User: This nanobody covers a largely hydrophobic patch of strands and loops on a zinc finger ZPR1-type domain-containing protein from a Candidatus Bathyarchaeota archaeon.

Target: MIKADEPGKYLAIKGLKKILVKAKHIIYFCVFPSRGGLSLAESAGEASLGLCPLCRRGDLRLSHAEEDLPGYGRVLLLTYKCEACGYKANDLIPLESRQPASYKAKIESVEDLKVKVVRASSGFIEIPELGVEIKPGPASEGYITNVEGLLVRIEEAASTLKGEGEAKGNLKAFLERLERAMRGDEAFTVIVKDPFGSSALLSEAPGKVEKQLLSREEAERLRRELVGVALEYR

Starting binder: QVQLVESGGGLVQPRGSLRLSCAASGFAFGIILESWYRQAPGKEREMVSTIVEPFGKTNYSDSVKGRFTISRDNAKNTVYLHMNSLKPEDTAVYYCNAYLLFGNPWGQGTQVTVSS

Predicted complex (target, then binder):
Amino acid sequence: MIKADEPGKYLAIKGLKKILVKAKHIIYFCVFPSRGGLSLAESAGEASLGLCPLCRRGDLRLSHAEEDLPGYGRVLLLTYKCEACGYKANDLIPLESRQPASYKAKIESVEDLKVKVVRASSGFIEIPELGVEIKPGPASEGYITNVEGLLVRIEEAASTLKGEGEAKGNLKAFLERLERAMRGDEAFTVIVKDPFGSSALLSEAPGKVEKQLLSREEAERLRRELVGVALEYR
Amino acid sequence: QVQLVESGGGLVQPRGSLRLSCAASGFAFGIILESWYRQAPGKEREMVSTIVEPFGKTNYSDSVKGRFTISRDNAKNTVYLHMNSLKPEDTAVYYCNAYLLFGNPWGQGTQVTVSS
Repeated sequence: MIKADEPGKYLAIKGLKKILVKAKHIIYFCVFPSRGGLSLAESAGEASLGLCPLCRRGDLRLSHAEEDLPGYGRVLLLTYKCEACGYKANDLIPLESRQPASYKAKIESVEDLKVKVVRASSGFIEIPELGVEIKPGPASEGYITNVEGLLVRIEEAASTLKGEGEAKGNLKAFLERLERAMRGDEAFTVIVKDPFGSSALLSEAPGKVEKQLLSREEAERLRRELVGVALEYR
Repeated sequence: QVQLVESGGGLVQPRGSLRLSCAASGFAFGIILESWYRQAPGKEREMVSTIVEPFGKTNYSDSVKGRFTISRDNAKNTVYLHMNSLKPEDTAVYYCNAYLLFGNPWGQGTQVTVSS
């Protein structure tokens, strides 16, 4: 039986030894507005959800705002905050029907870094050329950003990893490659899959984003991963 | 573990009314939002209505606006979908869904059939 001090995987980086990004560090994973994204501080109302589940001493506050995102539809943006321990998280919930889907965008220039990333907490993200996988975890959160902002989040998470010997060298090489990608010096593909259809990639450039509905089987498989994560987090 | 149990489905004539119930039980850490979805045979599951618990804010799909009303009885931990002016196109299995801080459970569904 594995003890829950390592609750799951949120980020896998191909080419590194299995260095897990721990779920308990998600409370330091800030979502901030990026160009073309929505402000996470905006709220149409605020209410108490009761005792904060992390520190169990502060009041967990919920803020929300409704937005109409071009190319996506109406969405409810959520922000959770506990002033006592500094916990903050964000999510989003579509207010219109959306189908389970996969989105793909090839990033070949600095302009392509502006492709919007709408990730709900149920969203799976892959960047095959960089060996990156982001999977939902027990404290997964949603965000609206662009590809550049997504790469910044990946860089920040990877920078907290520790490695020795060969793993340290591999991590350094990954971070250098990631910086080149952020400058537009390296082409890559972003793939977003969501078993509830809540996540998406958006671009005004025709043909930049390819959308494909997930099969029933694939959507069910991804949903089972979400249920499994919830059971493990006990 | 939060469990959602739908009830109130059945066979109804066009222009008739039904009230669906979704009772939540088990350990719940802050239910934030509840939704009704529906799935007709051969079609994808679609959102019908949502209610944001702390604020009482409601939202409806265009296909049901003005005909359906979502509400919640906090004492019974139950969400209702009041369906009026029912049409054959409303025939579907109706599912309750809750969005929690650490989970997104679904109910098993209740059948609504509008004749003709």

Model: All structures and binding changes here are computed, not measured. Numbering runs sequentially along each chain. Replaced residues are the binder's, and the partners they touch are the target's.

User: Binder Phe55 in CDR2 touches Gly45, Glu46, Ala47, Leu62 and His64, and Leu101 in CDR3 touches Pro53 and Tyr80. Does Phe55Gln + Leu101Tyr improve affinity?

Model: No, predicted affinity drops. The variant cannot be placed reliably, so contacts offer no explanation.

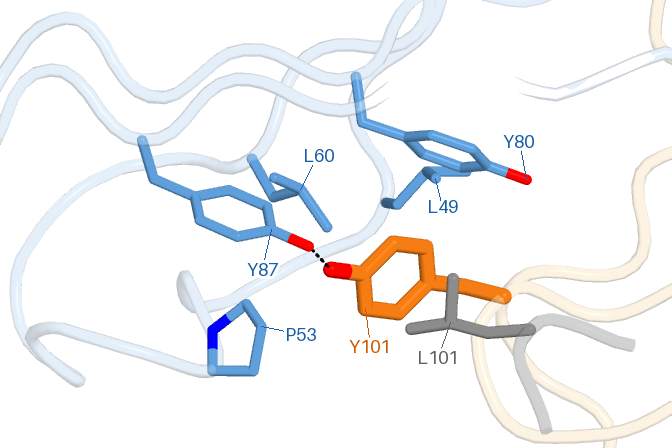
Leu101Tyr near target Pro53, Tyr80 and Tyr87, with the old side chain gray, the new orange and target residues blue. Here and below, any dashes link polar atoms that lie close in one sampled model; some don't hold up in repeat predictions, and the text doesn't count them.

User: Phe29 in CDR1 rests on Pro53, while Asn59 in CDR2 hydrogen-bonds to Arg74 and touches Leu95. Does Phe29Lys + Asn59Glu bind more tightly or more loosely?

Model: More loosely, by prediction. Lys29 finds no lasting partner, and binder Leu101 leaves Pro53. Glu59 forms a salt bridge with Arg74 but approaches Glu66, so repulsion or lost hydrophobic contact may be responsible.

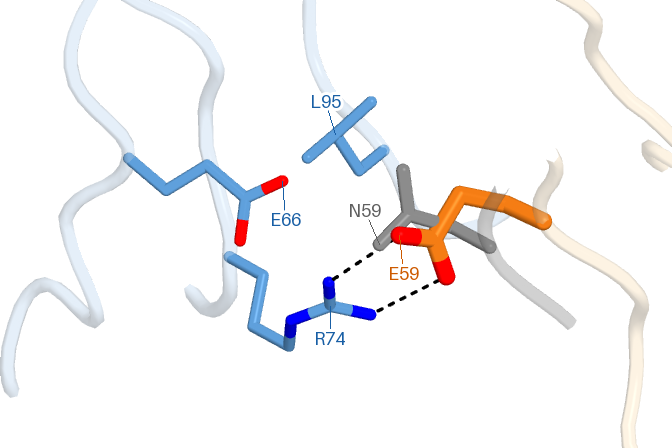
Asn59Glu beside target Glu66, Arg74 and Leu95.

User: Gly30 in CDR1 has no regular partner, and Asn104 in CDR3 grazes Phe196. Does Gly30Lys + Asn104Tyr bring stronger binding?

Model: Yes, stronger binding is predicted, making this the current lead. Lys30 lies against Leu49, while Tyr104 has no settled contact. Binder Asn59 and Tyr99 gain hydrogen bonds to the Leu95 backbone and Tyr80, respectively. These additions may help, but neither replacement can be credited alone.

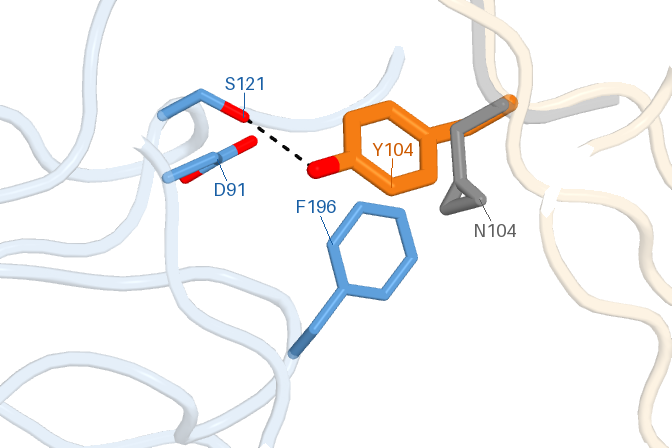
Asn104Tyr near target Asp91, Ser121 and Phe196.

User: Phe29 touches Pro53, Ile32 in CDR1 touches Leu49 and Tyr80, and Tyr104 is free. Predict the consequence of Phe29Arg + Ile32Val + Tyr104Arg for engagement.

Model: Probably no change, so the current lead stays. Arg104 forms a salt bridge with Asp91 and a hydrogen bond to Ser121, Val32 trades Leu49 for Leu62, and Arg29 goes unpartnered. Gains and losses may cancel.

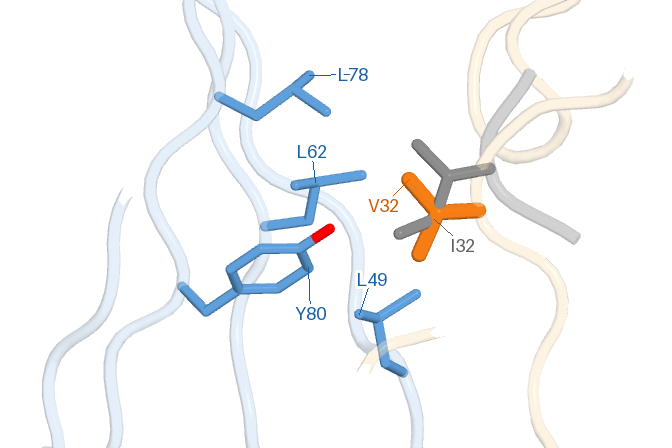
Ile32Val among target Leu49, Leu62, Leu78 and Tyr80.

User: Ile32 and Leu101 both meet Tyr80, and Phe55 lies against Leu62 and His64. Does Ile32Leu + Phe55Leu + Leu101Phe improve affinity?

Model: No, predicted affinity falls sharply, and no dependable binding mode emerges. All these replacements stay hydrophobic, so shape may matter too.

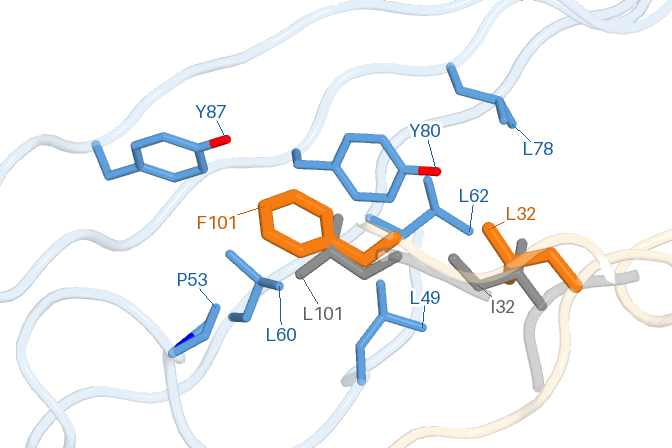
Leu101Phe and Ile32Leu near target Pro53, Leu62 and Tyr80.

User: Phe55 keeps those partners, Asn59 bonds to Arg74 and the Leu95 backbone, and Tyr104 remains free. Is Phe55Ile + Asn59Gly + Tyr104Phe tighter or looser?

Model: Much looser in the prediction, with an uncertain placement. Glycine cannot make side-chain hydrogen bonds, but the cause is unresolved.

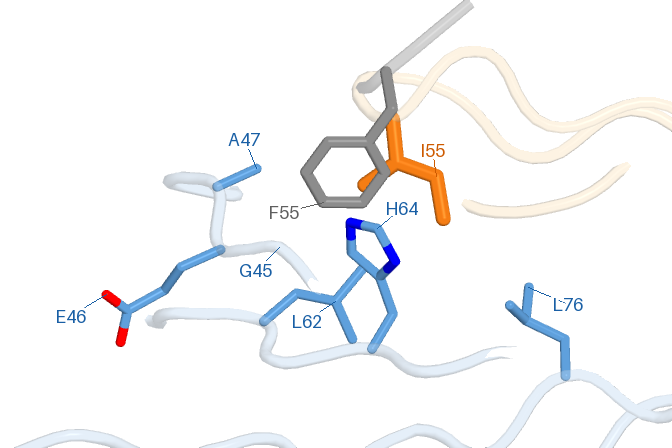
Phe55Ile near target Ala47, Leu62, His64 and Leu76.

User: Phe29 and Leu101 share Pro53, and Asn59 has those same hydrogen bonds. Does Phe29Gln + Asn59Glu + Leu101Asp strengthen binding?

Model: No, predicted binding weakens greatly, leaving no trustworthy structure. Putting polar groups against a hydrophobic surface is a plausible cost.

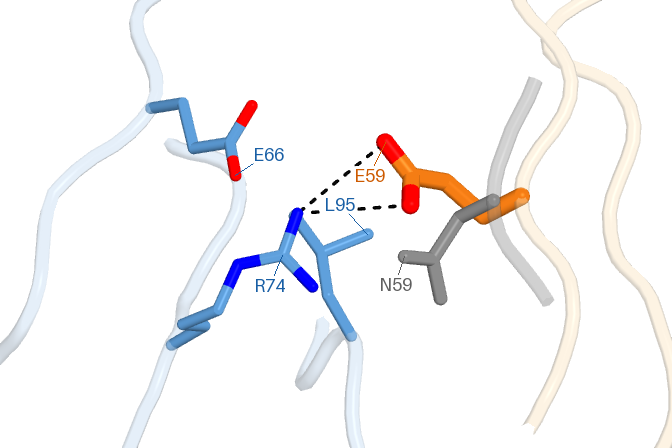
Asn59Glu with target Glu66, Arg74 and Leu95.

User: Ile31 in CDR1 has no stable contact, and Leu101 meets Pro53 and Tyr80. What does Ile31Pro + Leu101Phe do to engagement?

Model: It probably weakens it. Phe101 additionally reaches Leu60 and Tyr87, but Pro31 stays unengaged and binder Lys30 loses Leu49. Proline may distort CDR1, or the larger ring may crowd it.

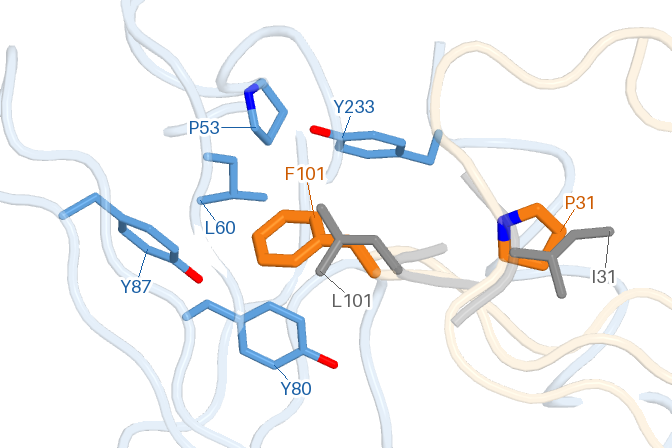
Leu101Phe and Ile31Pro with target Pro53, Leu60, Tyr80 and Tyr87.

User: Phe29 touches Pro53, Leu33 in CDR1 touches Ile93, and Phe55 still meets Leu62 and His64. Does Phe29Leu + Leu33Arg + Phe55Ile improve affinity?

Model: Yes, predicted affinity improves greatly, and this becomes the current lead. The binder shifts: Leu29 nestles against Leu49, Gly50, Pro53 and Leu60, Arg33 retains Ile93, and Ile55 moves to Leu76 and Leu95. Binder Lys30 forms a backbone hydrogen bond with Leu49, while framework Tyr37 meets Phe196 and Gln39 bonds to Glu220.

The combination seems to allow a better seating. Phe55Ile also appeared in a much weaker variant, so context probably matters.

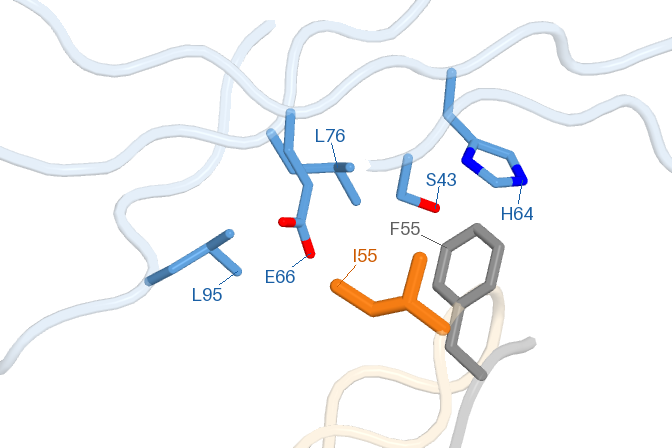
Phe55Ile near target His64, Leu76 and Leu95, with the old binder laid onto the new pose.

User: In CDR3, Asn97 touches Phe196, and Phe102 touches Pro53, Pro138 and Ala139. Is Asn97Met + Phe102Gln tighter or looser?

Model: Far looser, as modelled. Met97 keeps Phe196. Gln102 keeps Ala139 and bonds to the Ser140 backbone but abandons both prolines. Aromatic rings stack well on proline, so that loss is a likely contributor.

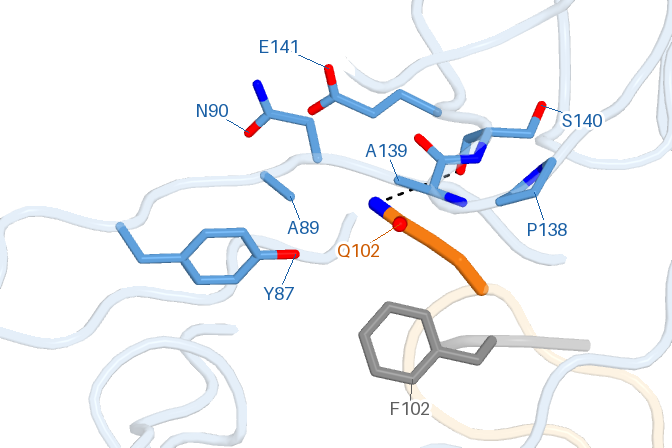
Phe102Gln near target Pro138, Ala139 and Ser140.

User: Lys57 in CDR2 forms a salt bridge with Glu66 but sits near Arg74. Does Lys57Tyr bring stronger binding?

Model: No, predicted binding matches the current lead, which stays. Tyr57 touches Leu95 and bonds to its backbone. That, with relief from Arg74's repulsion, may offset the lost bridge.

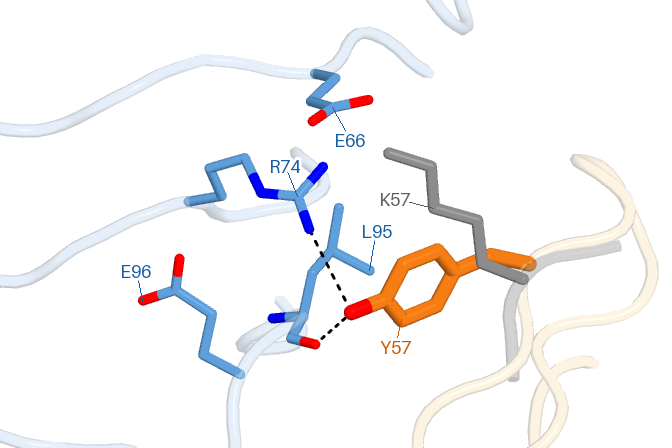
Lys57Tyr among target Glu66, Arg74 and Leu95.

User: Ile55 touches Leu76 and Leu95. Tyr99 in CDR3 meets Leu78 and Ile93 and bonds to Tyr80 and Asp91. Tyr104 now bonds to Ser121 and the Ser122 backbone, against Phe196 and Leu226. Predict engagement for Ile55Trp + Tyr99Leu + Tyr104Glu.

Model: Probably far weaker, with no convincing arrangement of the complex. Losing both tyrosines could explain it, as could tryptophan's bulk.

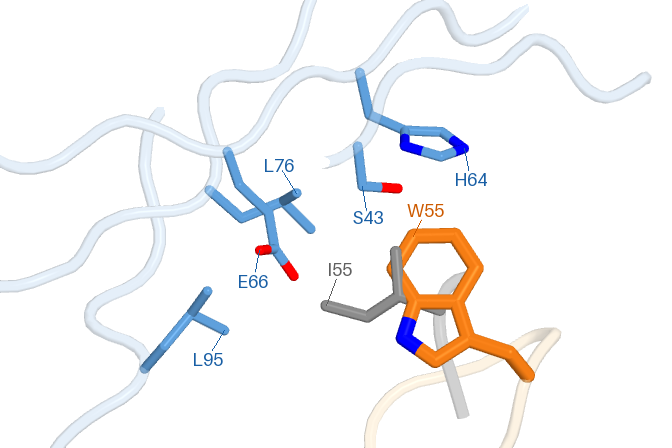
Ile55Trp near target His64, Leu76 and Leu95, with the variant laid onto the earlier design's pose.

User: Given Tyr104's bonds to those serines, does Tyr104Phe alone improve affinity?

Model: No, predicted affinity drops. The ring still touches Ser121, Ser122, Phe196 and Leu226, but the hydrogen bonds vanish. This points to the hydroxyl as useful in the shifted pose.

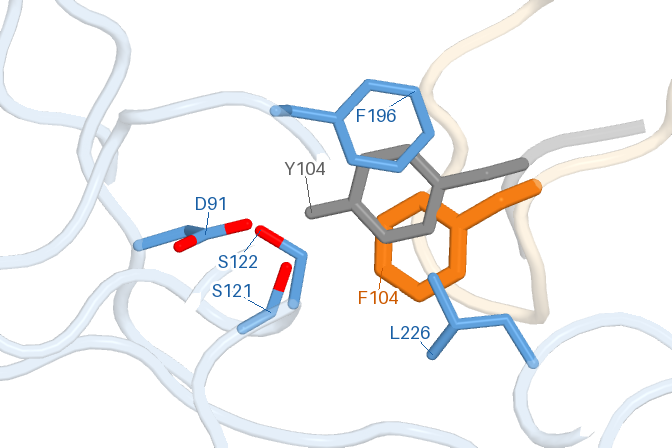
Tyr104Phe among target Ser121, Ser122, Phe196 and Leu226.

User: Val52 in CDR2 touches Leu95. Does Val52Ile bind more tightly or more loosely?

Model: More tightly, by prediction, so it becomes the current lead. Ile52 rests on Ile93, from which binder Arg33 eases away. The extra carbon probably fills this hydrophobic space better.

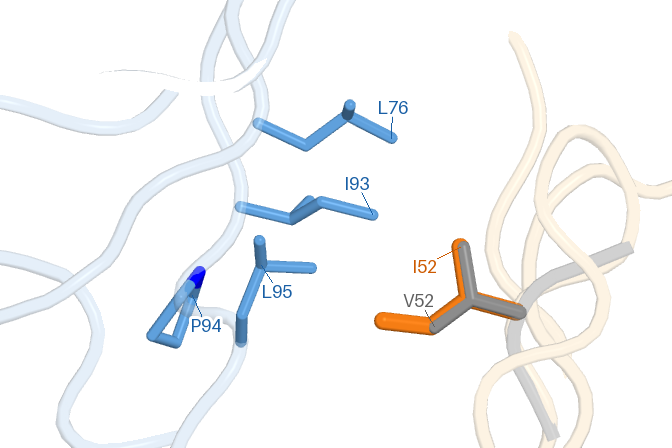
Val52Ile near target Leu76, Ile93 and Leu95.

User: Ala28 in CDR1 brushes Leu49 and Gly50, and Arg33 only skims Ile93 and Phe196. Does Ala28Ile + Arg33Leu strengthen binding?

Model: No, predicted binding weakens. Ile28 remains at the fringe, also grazing Leu51, and Leu33 settles on Ile93. These contacts do not explain the decline.

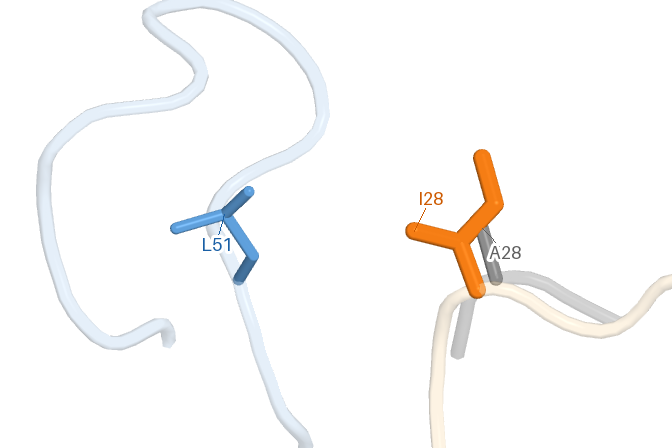
Ala28Ile beside target Leu51.

User: Pro54 in CDR2 touches Leu62 and His64, and Tyr104 keeps its serine bonds. Predict engagement for Pro54Gly + Tyr104Phe.

Model: Probably much weaker, with no reliable placement. Tyr104Phe alone cost less in the previous lead, suggesting that glycine adds harm by removing proline's contacts and rigidity.

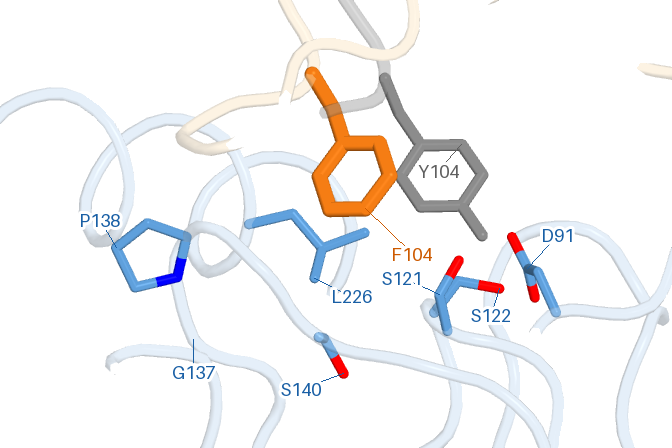
Tyr104Phe near target Asp91, Ser121, Ser122 and Leu226.

User: Which design is best overall?

Model: The one carrying Phe29Leu + Gly30Lys + Leu33Arg + Val52Ile + Phe55Ile + Asn104Tyr. It is predicted to bind far better than the start, with a confidently modelled interface.

Final binder: QVQLVESGGGLVQPRGSLRLSCAASGFALKIIRESWYRQAPGKEREMVSTIIEPIGKTNYSDSVKGRFTISRDNAKNTVYLHMNSLKPEDTAVYYCNAYLLFGYPWGQGTQVTVSS

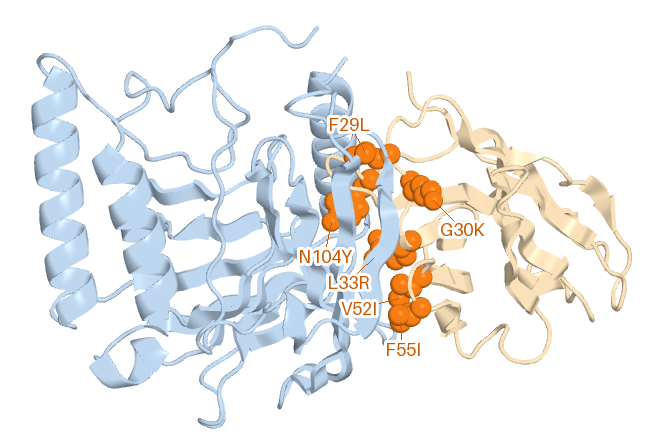
The final complex, with the target pale blue, the binder pale orange and side chains differing from the start as orange spheres.

User: What does this target want from a binder?

Model: The predictions favor aliphatic side chains fitted to its hydrophobic patch: binder Leu29 at Leu49 and Leu60, Ile32 and Leu101 at Tyr80, Pro54 at Leu62, Ile52 at Ile93, and Ile55 at Leu76 and Leu95. They also favor CDR3 aromatics, with Phe102 against the prolines, Tyr99 bonding to Tyr80 and Asp91, and Tyr104 bonding to the serines. Binder Lys30 and Asn59 hold the target's backbone, framework Tyr37 and Trp106 cover Phe196, and position 57 accepts lysine or tyrosine.

The clearest thing to avoid is removing Tyr104's hydroxyl in this pose. Less certainly, since they came in combinations, the predictions disfavor polar residues at binder positions 29, 101 and 102, glutamate at 59, glycine at 54 or 59, and larger rings at 55 or 101.